User: A tyrosine on a strand, with helices and loops nearby, marks a site on UPF0225 protein CTY14_00040 from Nitrosomonadales. How does this 88-residue minibinder meet it?

Target: MSECPCGSGNAYQACCEQYHLGIAAPNAEALMRSRYSAYVLKLEAYLLTTWHPDTRPADLNLNQDPIKWLGLQVKKYKKIDENHAVVEFVARYKHADNLSGRAERLHETSQFERIHANWYYLNGDHQ

Starting binder: NKKEKFFIYFFKVFEKTVKTLLKNSENYSKERILRVVKSVLQSIKETIEESSDEKFKAELGIIYLKTLGAAFNHYGGDPDVLKYLISD

Folding the sequences together gives this model.
Amino acid sequence: MSECPCGSGNAYQACCEQYHLGIAAPNAEALMRSRYSAYVLKLEAYLLTTWHPDTRPADLNLNQDPIKWLGLQVKKYKKIDENHAVVEFVARYKHADNLSGRAERLHETSQFERIHANWYYLNGDHQ
Amino acid sequence: NKKEKFFIYFFKVFEKTVKTLLKNSENYSKERILRVVKSVLQSIKETIEESSDEKFKAELGIIYLKTLGAAFNHYGGDPDVLKYLISD
């Protein structure tokens, strides 16, 4: 049994795997956790398909990305309405070329929108 | 339009994900596989129901039928599988 990369404390198979297989995330926090796990696992297609069409990049080149993810902590989840939500989180990481250095922090407040039946990552505000 | 092209891409990726899941079905329970397939099919159906663009709906309909057919054929044409997958 391997723990989910998202830090929920659940096994991956009981947490983010279902969303990576195609089950729609039930809320923005679940989506955000599943996207973090997808970055850890290099699931580029999942990240692109869960990215809002208005802000989606053309590609991510995750296999060329030298980031080693060290953990996620969700700070706050706020449902604004049925189709809009915000998730504040901190992710820790190191650059793969400098693993002896200090861990760095990504502190982001991310906005999410639900379109039809599915939640999408819209953008983030870095702190 | 641009959003419709995105949703076609989106659902084609999940059609491929479903087909890959079926090819690797020994690694997952039948129940888990069918829940994934149903979730994908329901998302396509809801997107069709909320659109008025007939060409877009037809393209989504093709993806829906390919996804459903892959799962139905994988389980030997079992009518109980079909009933489950198309139920609300």

Expert: The structures are computed, and every verdict on binding is a prediction from a modelled interface, with nothing measured. The binder's first helix lies against that tyrosine, the target's Tyr120, along with Thr49, Pro53 and Arg56. Its second helix runs from the target's Glu17 and Leu21, past the Gly22 to Ala24 loop, to His116. Each step mutates the incumbent, the best binder so far, and is compared with it.

User: What does phenylalanine in place of Thr17, on the first helix, do?

Expert: It makes a poorer predicted binder. The threonine rests against the target's Leu21, whereas the variant cannot be placed reliably. The ring may be too bulky here.

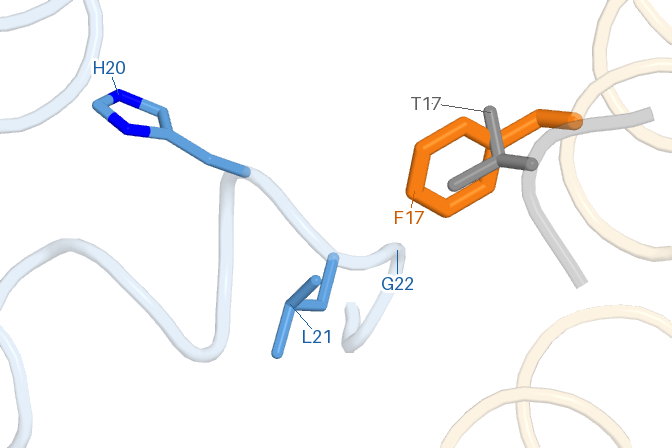
Phenylalanine (orange) in place of Thr17 (gray), with the target's His20, Leu21 and Gly22 in blue. Dashes in these pictures mark polar contacts in a single prediction; the text follows the consensus of the predictions, so the two can differ.

User: And tryptophan in place of Phe14, a turn earlier?

Expert: Predicted binding is about the same, so the incumbent stays. Phenylalanine sits against the target's Gly22, while tryptophan only grazes Gly22 and Thr49. The binder's Phe6 also loses target Thr49, and its Thr17 loses Leu21. The larger ring brings no closer fit.

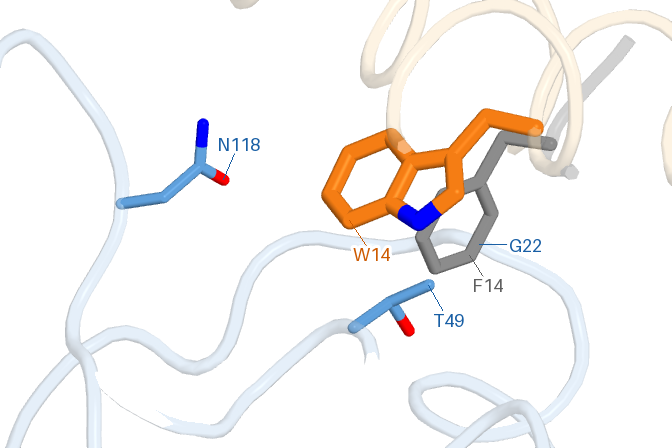
Tryptophan in place of Phe14, near the target's Gly22, Thr49 and Asn118.

User: What about leucine in place of Phe6 with methionine in place of Val40?

Expert: The pair comes out behind in the prediction. Phe6, on the first helix, spans the target's Thr49, Pro53, Arg56 and Tyr120, and Val40, on the second, meets target Gly22. The variant's placement is uncertain, and neither mutation can be singled out.

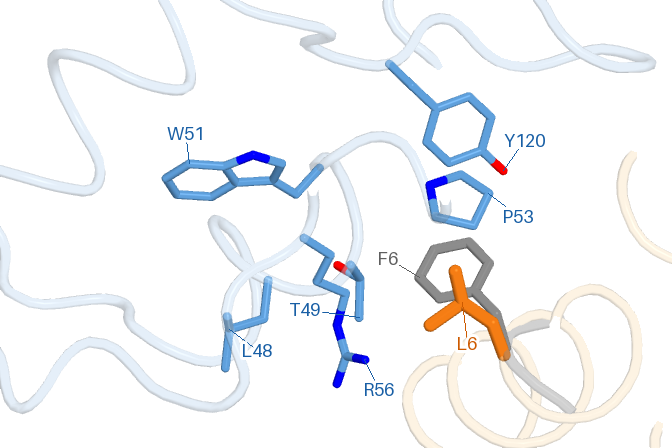
Leucine in place of Phe6, overlaid on the earlier design's pose, with the target's Thr49, Pro53, Arg56 and Tyr120.

User: Isoleucine in place of Phe6, alone?

Expert: The prediction is essentially level, leaving the incumbent in place. Isoleucine keeps the target's Pro53 and Arg56 but gives up Thr49 and Tyr120. Neighboring contacts shift both ways, and the binder's Phe10 picks up target Leu48 and Arg56, which may compensate.

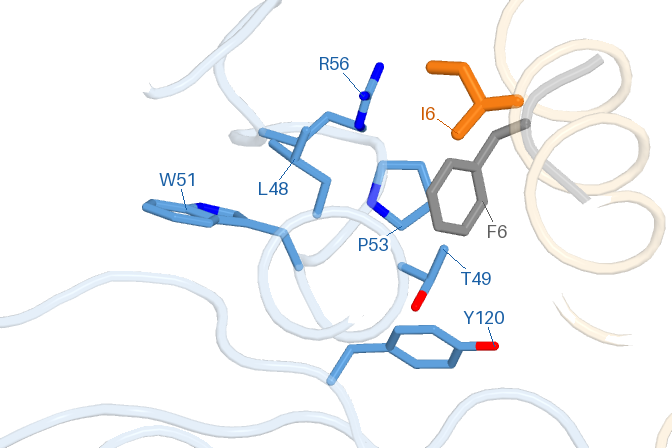
Isoleucine in place of Phe6, with the target's Thr49, Pro53, Arg56 and Tyr120.

User: And methionine in place of Phe6?

Expert: The modelled interaction gets weaker. No dependable arrangement emerges to compare with the ring's broad packing. A flexible chain may fill the space beside the target's Pro53 less well.

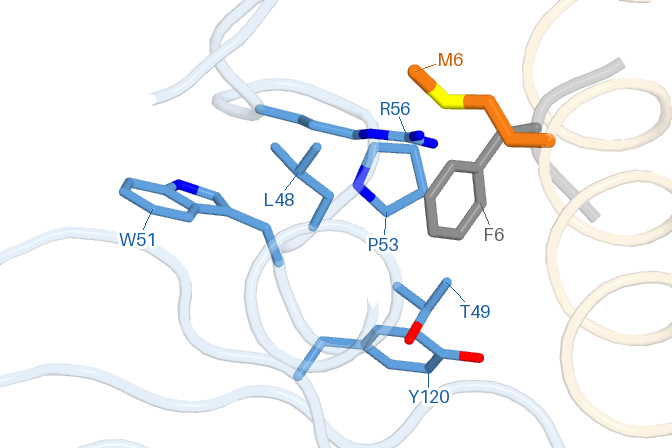
Methionine in place of Phe6, beside the target's Pro53, Arg56 and Tyr120.

User: How about alanine in place of Phe7 and phenylalanine in place of Tyr9?

Expert: Together these first-helix mutations are predicted to diminish binding. Phe7 covers the target's Ile115, His116 and Tyr120, and Tyr9 leans on target Thr49. Losing a ring or a hydroxyl could each matter, and there is no trustworthy pose to consult.

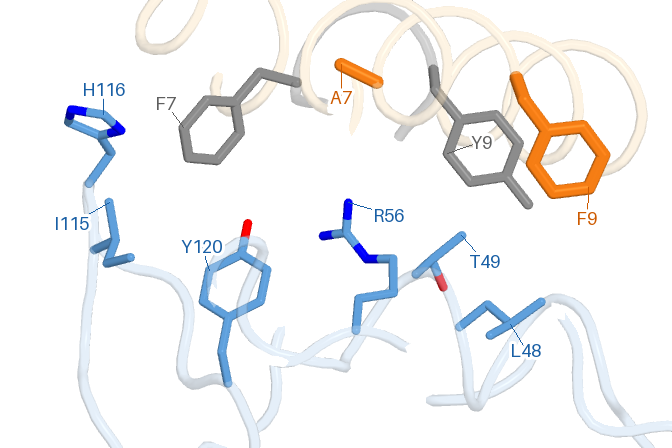
Phenylalanine in place of Tyr9 and alanine in place of Phe7, with the target's Thr49, Ile115, His116 and Tyr120.

User: On the second helix, what does aspartate in place of Arg32 do?

Expert: It is a poorer predicted binder. Arginine forms a salt bridge with the target's Glu17 and a hydrogen bond to its Gln13 backbone. Aspartate might be repelled by that glutamate, though its position is unresolved.

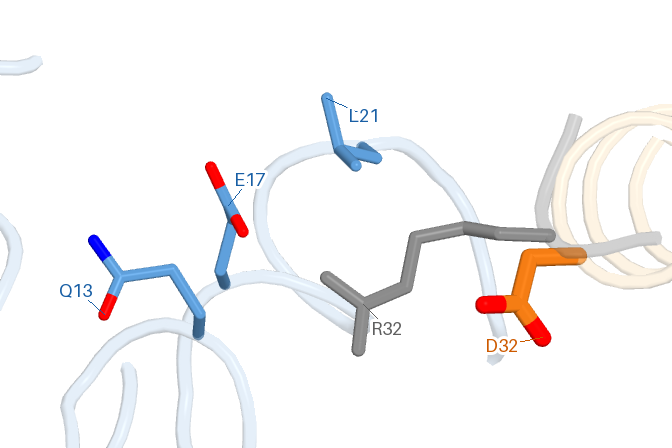
Aspartate in place of Arg32, near the target's Gln13, Glu17 and Leu21.

User: And arginine in place of Lys3 with phenylalanine in place of Arg32?

Expert: This is a far better predicted binder, and both mutations carry forward. On the first helix, Arg3 keeps lysine's packing against the target's Pro53 and its salt bridge to Asp54. Phe32 trades polar bonds for packing against target Gln18 and Leu21, while Tyr28, in a binder loop, now hydrogen bonds to target Glu17. Covering the leucine while still satisfying the glutamate is a plausible benefit, but neither mutation is isolated.

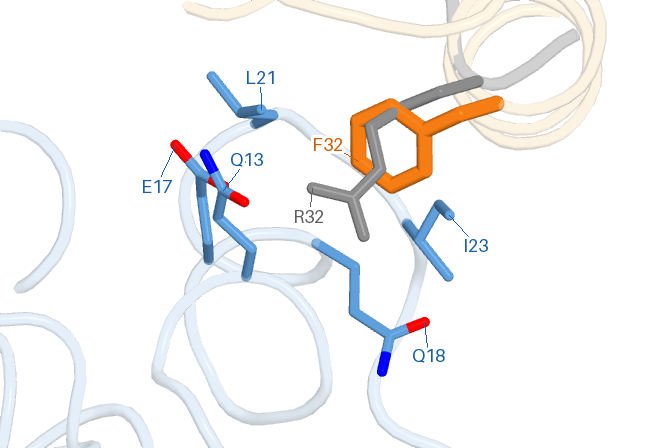
Phenylalanine in place of Arg32, with the target's Glu17, Gln18 and Leu21.

User: What follows from asparagine in place of Thr17 and lysine in place of Ser39?

Expert: The modelled interaction gets much weaker. In the incumbent, Thr17 touches the target's Leu21, and Ser39, on the second helix, nestles against target Ile23 and hydrogen bonds to the Ala24 backbone. The variant has no reliable docking geometry, so contacts cannot apportion the loss.

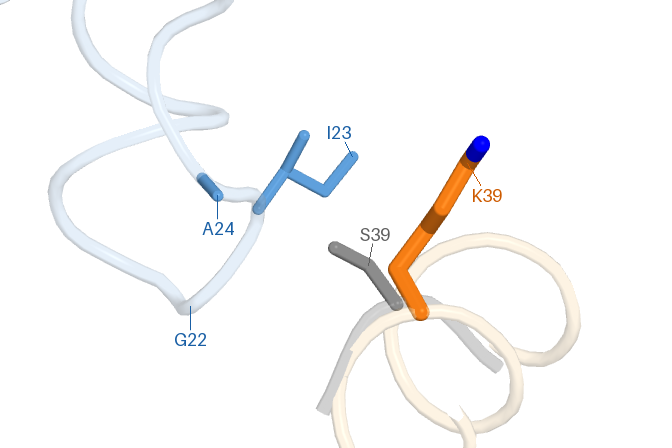
Lysine in place of Ser39, beside the target's Gly22, Ile23 and Ala24.

User: Tyrosine in place of Ser39?

Expert: It falls far behind in the prediction. The ring lies on the target's Ile23 and Ala24, but the backbone hydrogen bond disappears. The binder's Ser43 also loses a hydrogen bond to target Asn118, and its Thr47 leaves target His116. A small side chain probably lets this helix sit close.

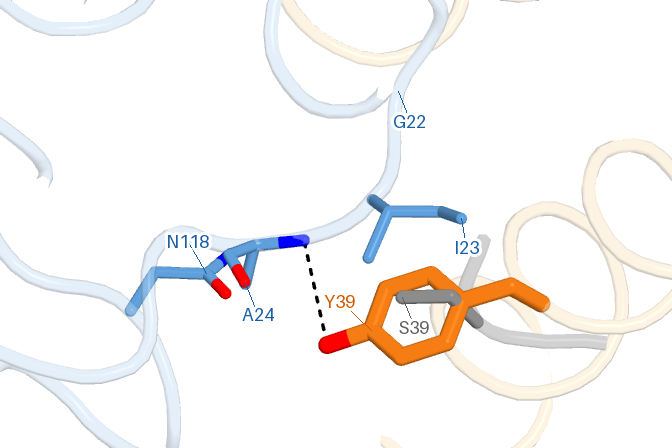
Tyrosine in place of Ser39, with the target's Ile23, Ala24 and Asn118.

User: Further along that helix, isoleucine in place of Glu46?

Expert: That is predicted to boost binding, and it joins the incumbent. Glutamate only brushes the target's His116 and Ala117, whereas isoleucine packs against both. A compact nonpolar side chain seems to suit this loop, perhaps because it covers the surface without burying a charge.

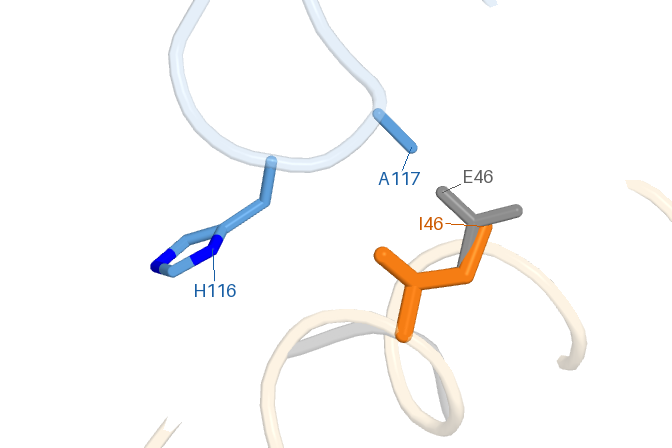
Isoleucine in place of Glu46, beside the target's His116 and Ala117.

User: What about tyrosine in place of both Phe32 and Val40?

Expert: The result is a much poorer predicted binder. Tyr32 retains the packing against the target's Gln18 and Leu21 and adds a hydrogen bond to the Gln18 backbone. Tyr40 loses valine's contact with target Gly22 and finds no lasting partner. That casts suspicion on position 40, although this step cannot separate the two.

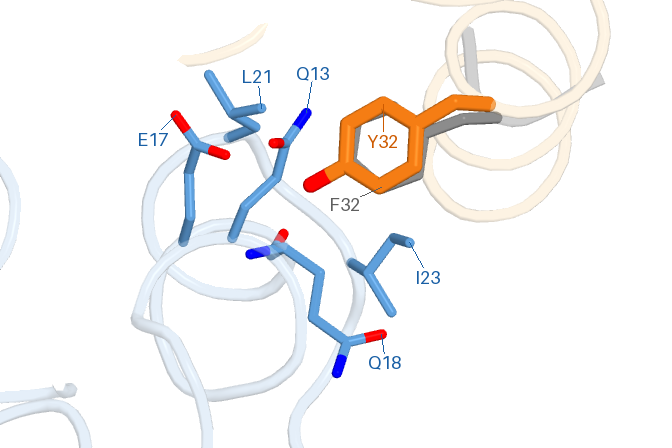
Tyrosine in place of Phe32, with the target's Gln18, Leu21 and Ile23.

User: Methionine in place of Thr17?

Expert: The modelled interaction weakens. Methionine still reaches the target's Leu21, but the binder's Phe14 loses the contacts it has in the incumbent with target Leu21, Tyr46 and Thr49. The longer chain may displace its neighbor, consistent with the result for phenylalanine at position 17.

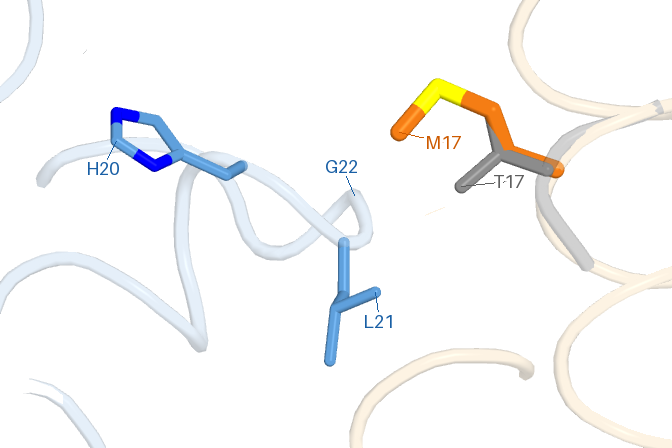
Methionine in place of Thr17, near the target's His20, Leu21 and Gly22.

User: What does leucine in place of Phe6 do by itself?

Expert: It comes out behind in the prediction. Leucine holds the target's Pro53 and Arg56 but lets go of Thr49 and Tyr120. Isoleucine makes the same trade without penalty in the starting design, so these contacts alone do not explain the drop.

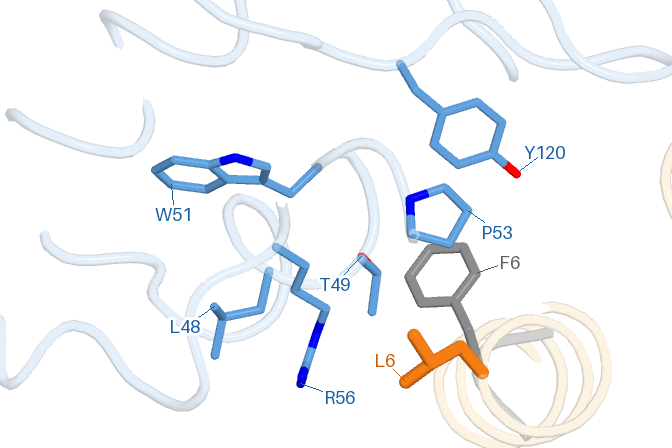
Leucine in place of Phe6, with the target's Thr49, Pro53, Arg56 and Tyr120.

User: And asparagine in place of Phe14 with histidine in place of Val40?

Expert: This step is predicted to diminish binding. Phe14 touches the target's Leu21, Gly22, Tyr46 and Thr49, while asparagine holds none of them steadily. His40 keeps target Gly22 and adds a hydrogen bond to the Leu21 backbone. Lost nonpolar packing may outweigh that bond, though either mutation could contribute.

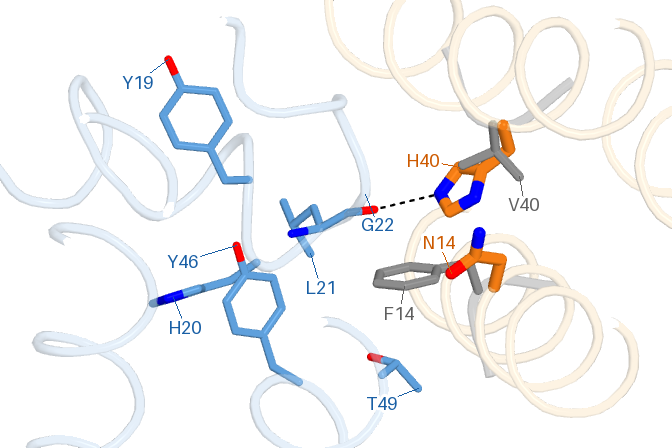
Asparagine in place of Phe14 and histidine in place of Val40, with the target's Leu21, Gly22, Tyr46 and Thr49.

User: Phenylalanine in place of Ile46?

Expert: The modelled interaction gets far weaker. Both side chains lie against the target's His116 and Ala117, so the contacts offer no explanation. Shape may matter here as well as nonpolar character.

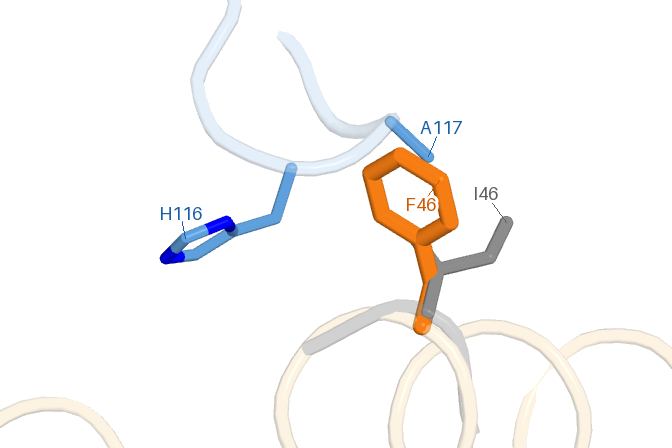
Phenylalanine in place of Ile46, beside the target's His116 and Ala117.

User: Back on the first helix, lysine in place of Phe10?

Expert: It is a better predicted binder and becomes the incumbent. Lysine preserves the ring's packing against the target's Thr49 and Tyr120 and adds a hydrogen bond to that tyrosine. Its long hydrocarbon stem and polar tip appear to serve both purposes, even though the binder's Phe14 loses target Leu21, Gly22 and Tyr46.

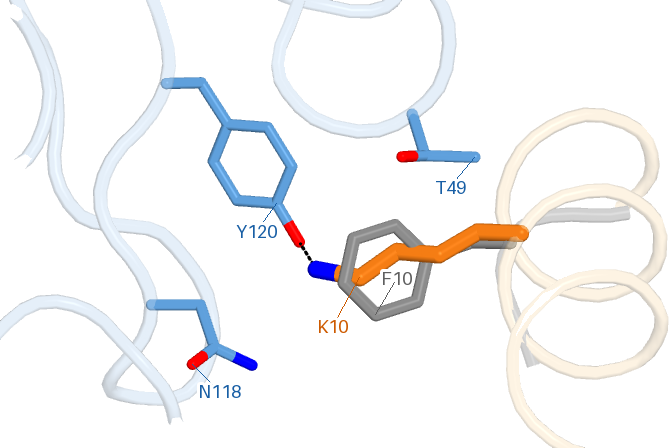
Lysine in place of Phe10, with the target's Thr49, Asn118 and Tyr120.

User: How about threonine in place of Lys10 and phenylalanine in place of Ser39?

Expert: They are predicted to diminish binding sharply. Thr10 keeps the target's Thr49 but no longer reaches Tyr120. Phe39 stays on target Ile23 without serine's bond to Ala24. The binder's Ser43 and Glu50 also lose their hydrogen bonds to target Asn118 and His116. Both helices shed polar contacts, so both mutations may be costly.

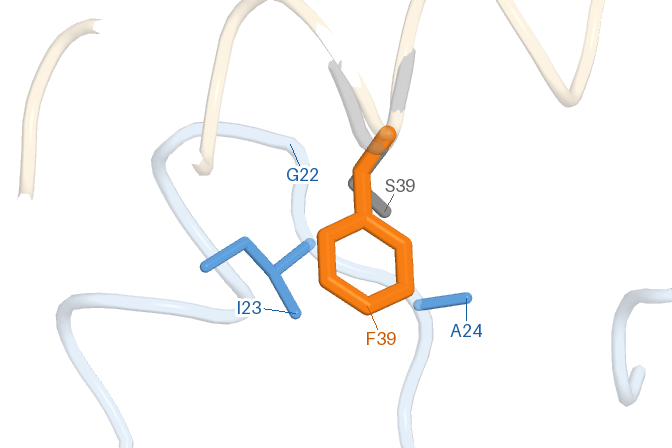
Phenylalanine in place of Ser39, near the target's Gly22, Ile23 and Ala24.

User: And asparagine in place of Thr17, alone?

Expert: Predicted binding hardly changes, and the incumbent stays. Asparagine gives up threonine's contact with the target's Leu21, and some second-helix contacts with target His116 and Ala117 lapse, at no evident cost. This points to Lys39 as the likelier problem in the earlier pair, though the surrounding sequence differs.

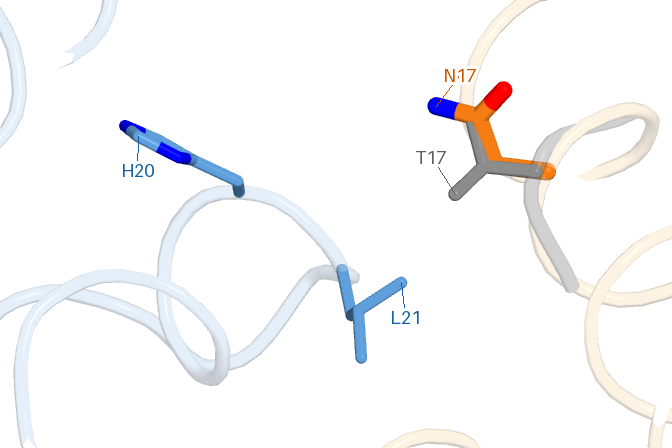
Asparagine in place of Thr17, beside the target's His20 and Leu21.

User: Which design ranks highest overall?

Expert: The one with arginine in place of Lys3, lysine in place of Phe10, phenylalanine in place of Arg32 and isoleucine in place of Glu46. It is a far better predicted binder than the start, and its interface is modelled with confidence.

Its sequence: NKREKFFIYKFKVFEKTVKTLLKNSENYSKEFILRVVKSVLQSIKITIEESSDEKFKAELGIIYLKTLGAAFNHYGGDPDVLKYLISD

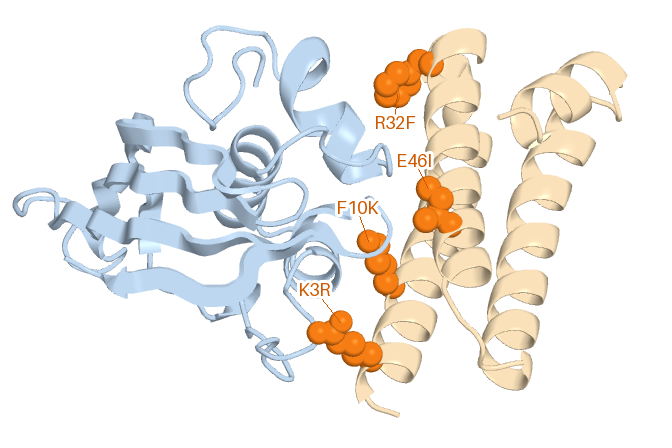
The whole final complex, with the target pale blue, the binder pale orange and the side chains that differ from the start as orange spheres.

User: So what does this target want from a binder?

Expert: The predictions favor two closely seated helices that combine packing with well-placed polar bonds. On the first, they favor a positive charge at position 3 for the target's Asp54, and phenylalanine at 6 across target Thr49, Pro53, Arg56 and Tyr120, with isoleucine tolerated in the starting design. At 10 they prefer lysine, which can both lie against target Tyr120 and hydrogen bond to it.

On the second helix, they favor phenylalanine at 32 over the target's Gln18 and Leu21, a benefit seen only together with the binder's Arg3, while its Tyr28 serves target Glu17. They also favor a small hydrogen-bonding serine at 39 for the target's Ala24 backbone, valine at 40 against its Gly22, and isoleucine at 46 against its His116 and Ala117. The binder's Ser43 and Glu50 add hydrogen bonds to target Asn118 and His116.

The predictions mainly discourage misplaced bulk in the binder: aromatic rings at 39 or 46, phenylalanine or methionine at 17, and possibly larger residues at 40, which appear only in paired mutations. They also disfavor leucine or methionine at 6 and aspartate at 32.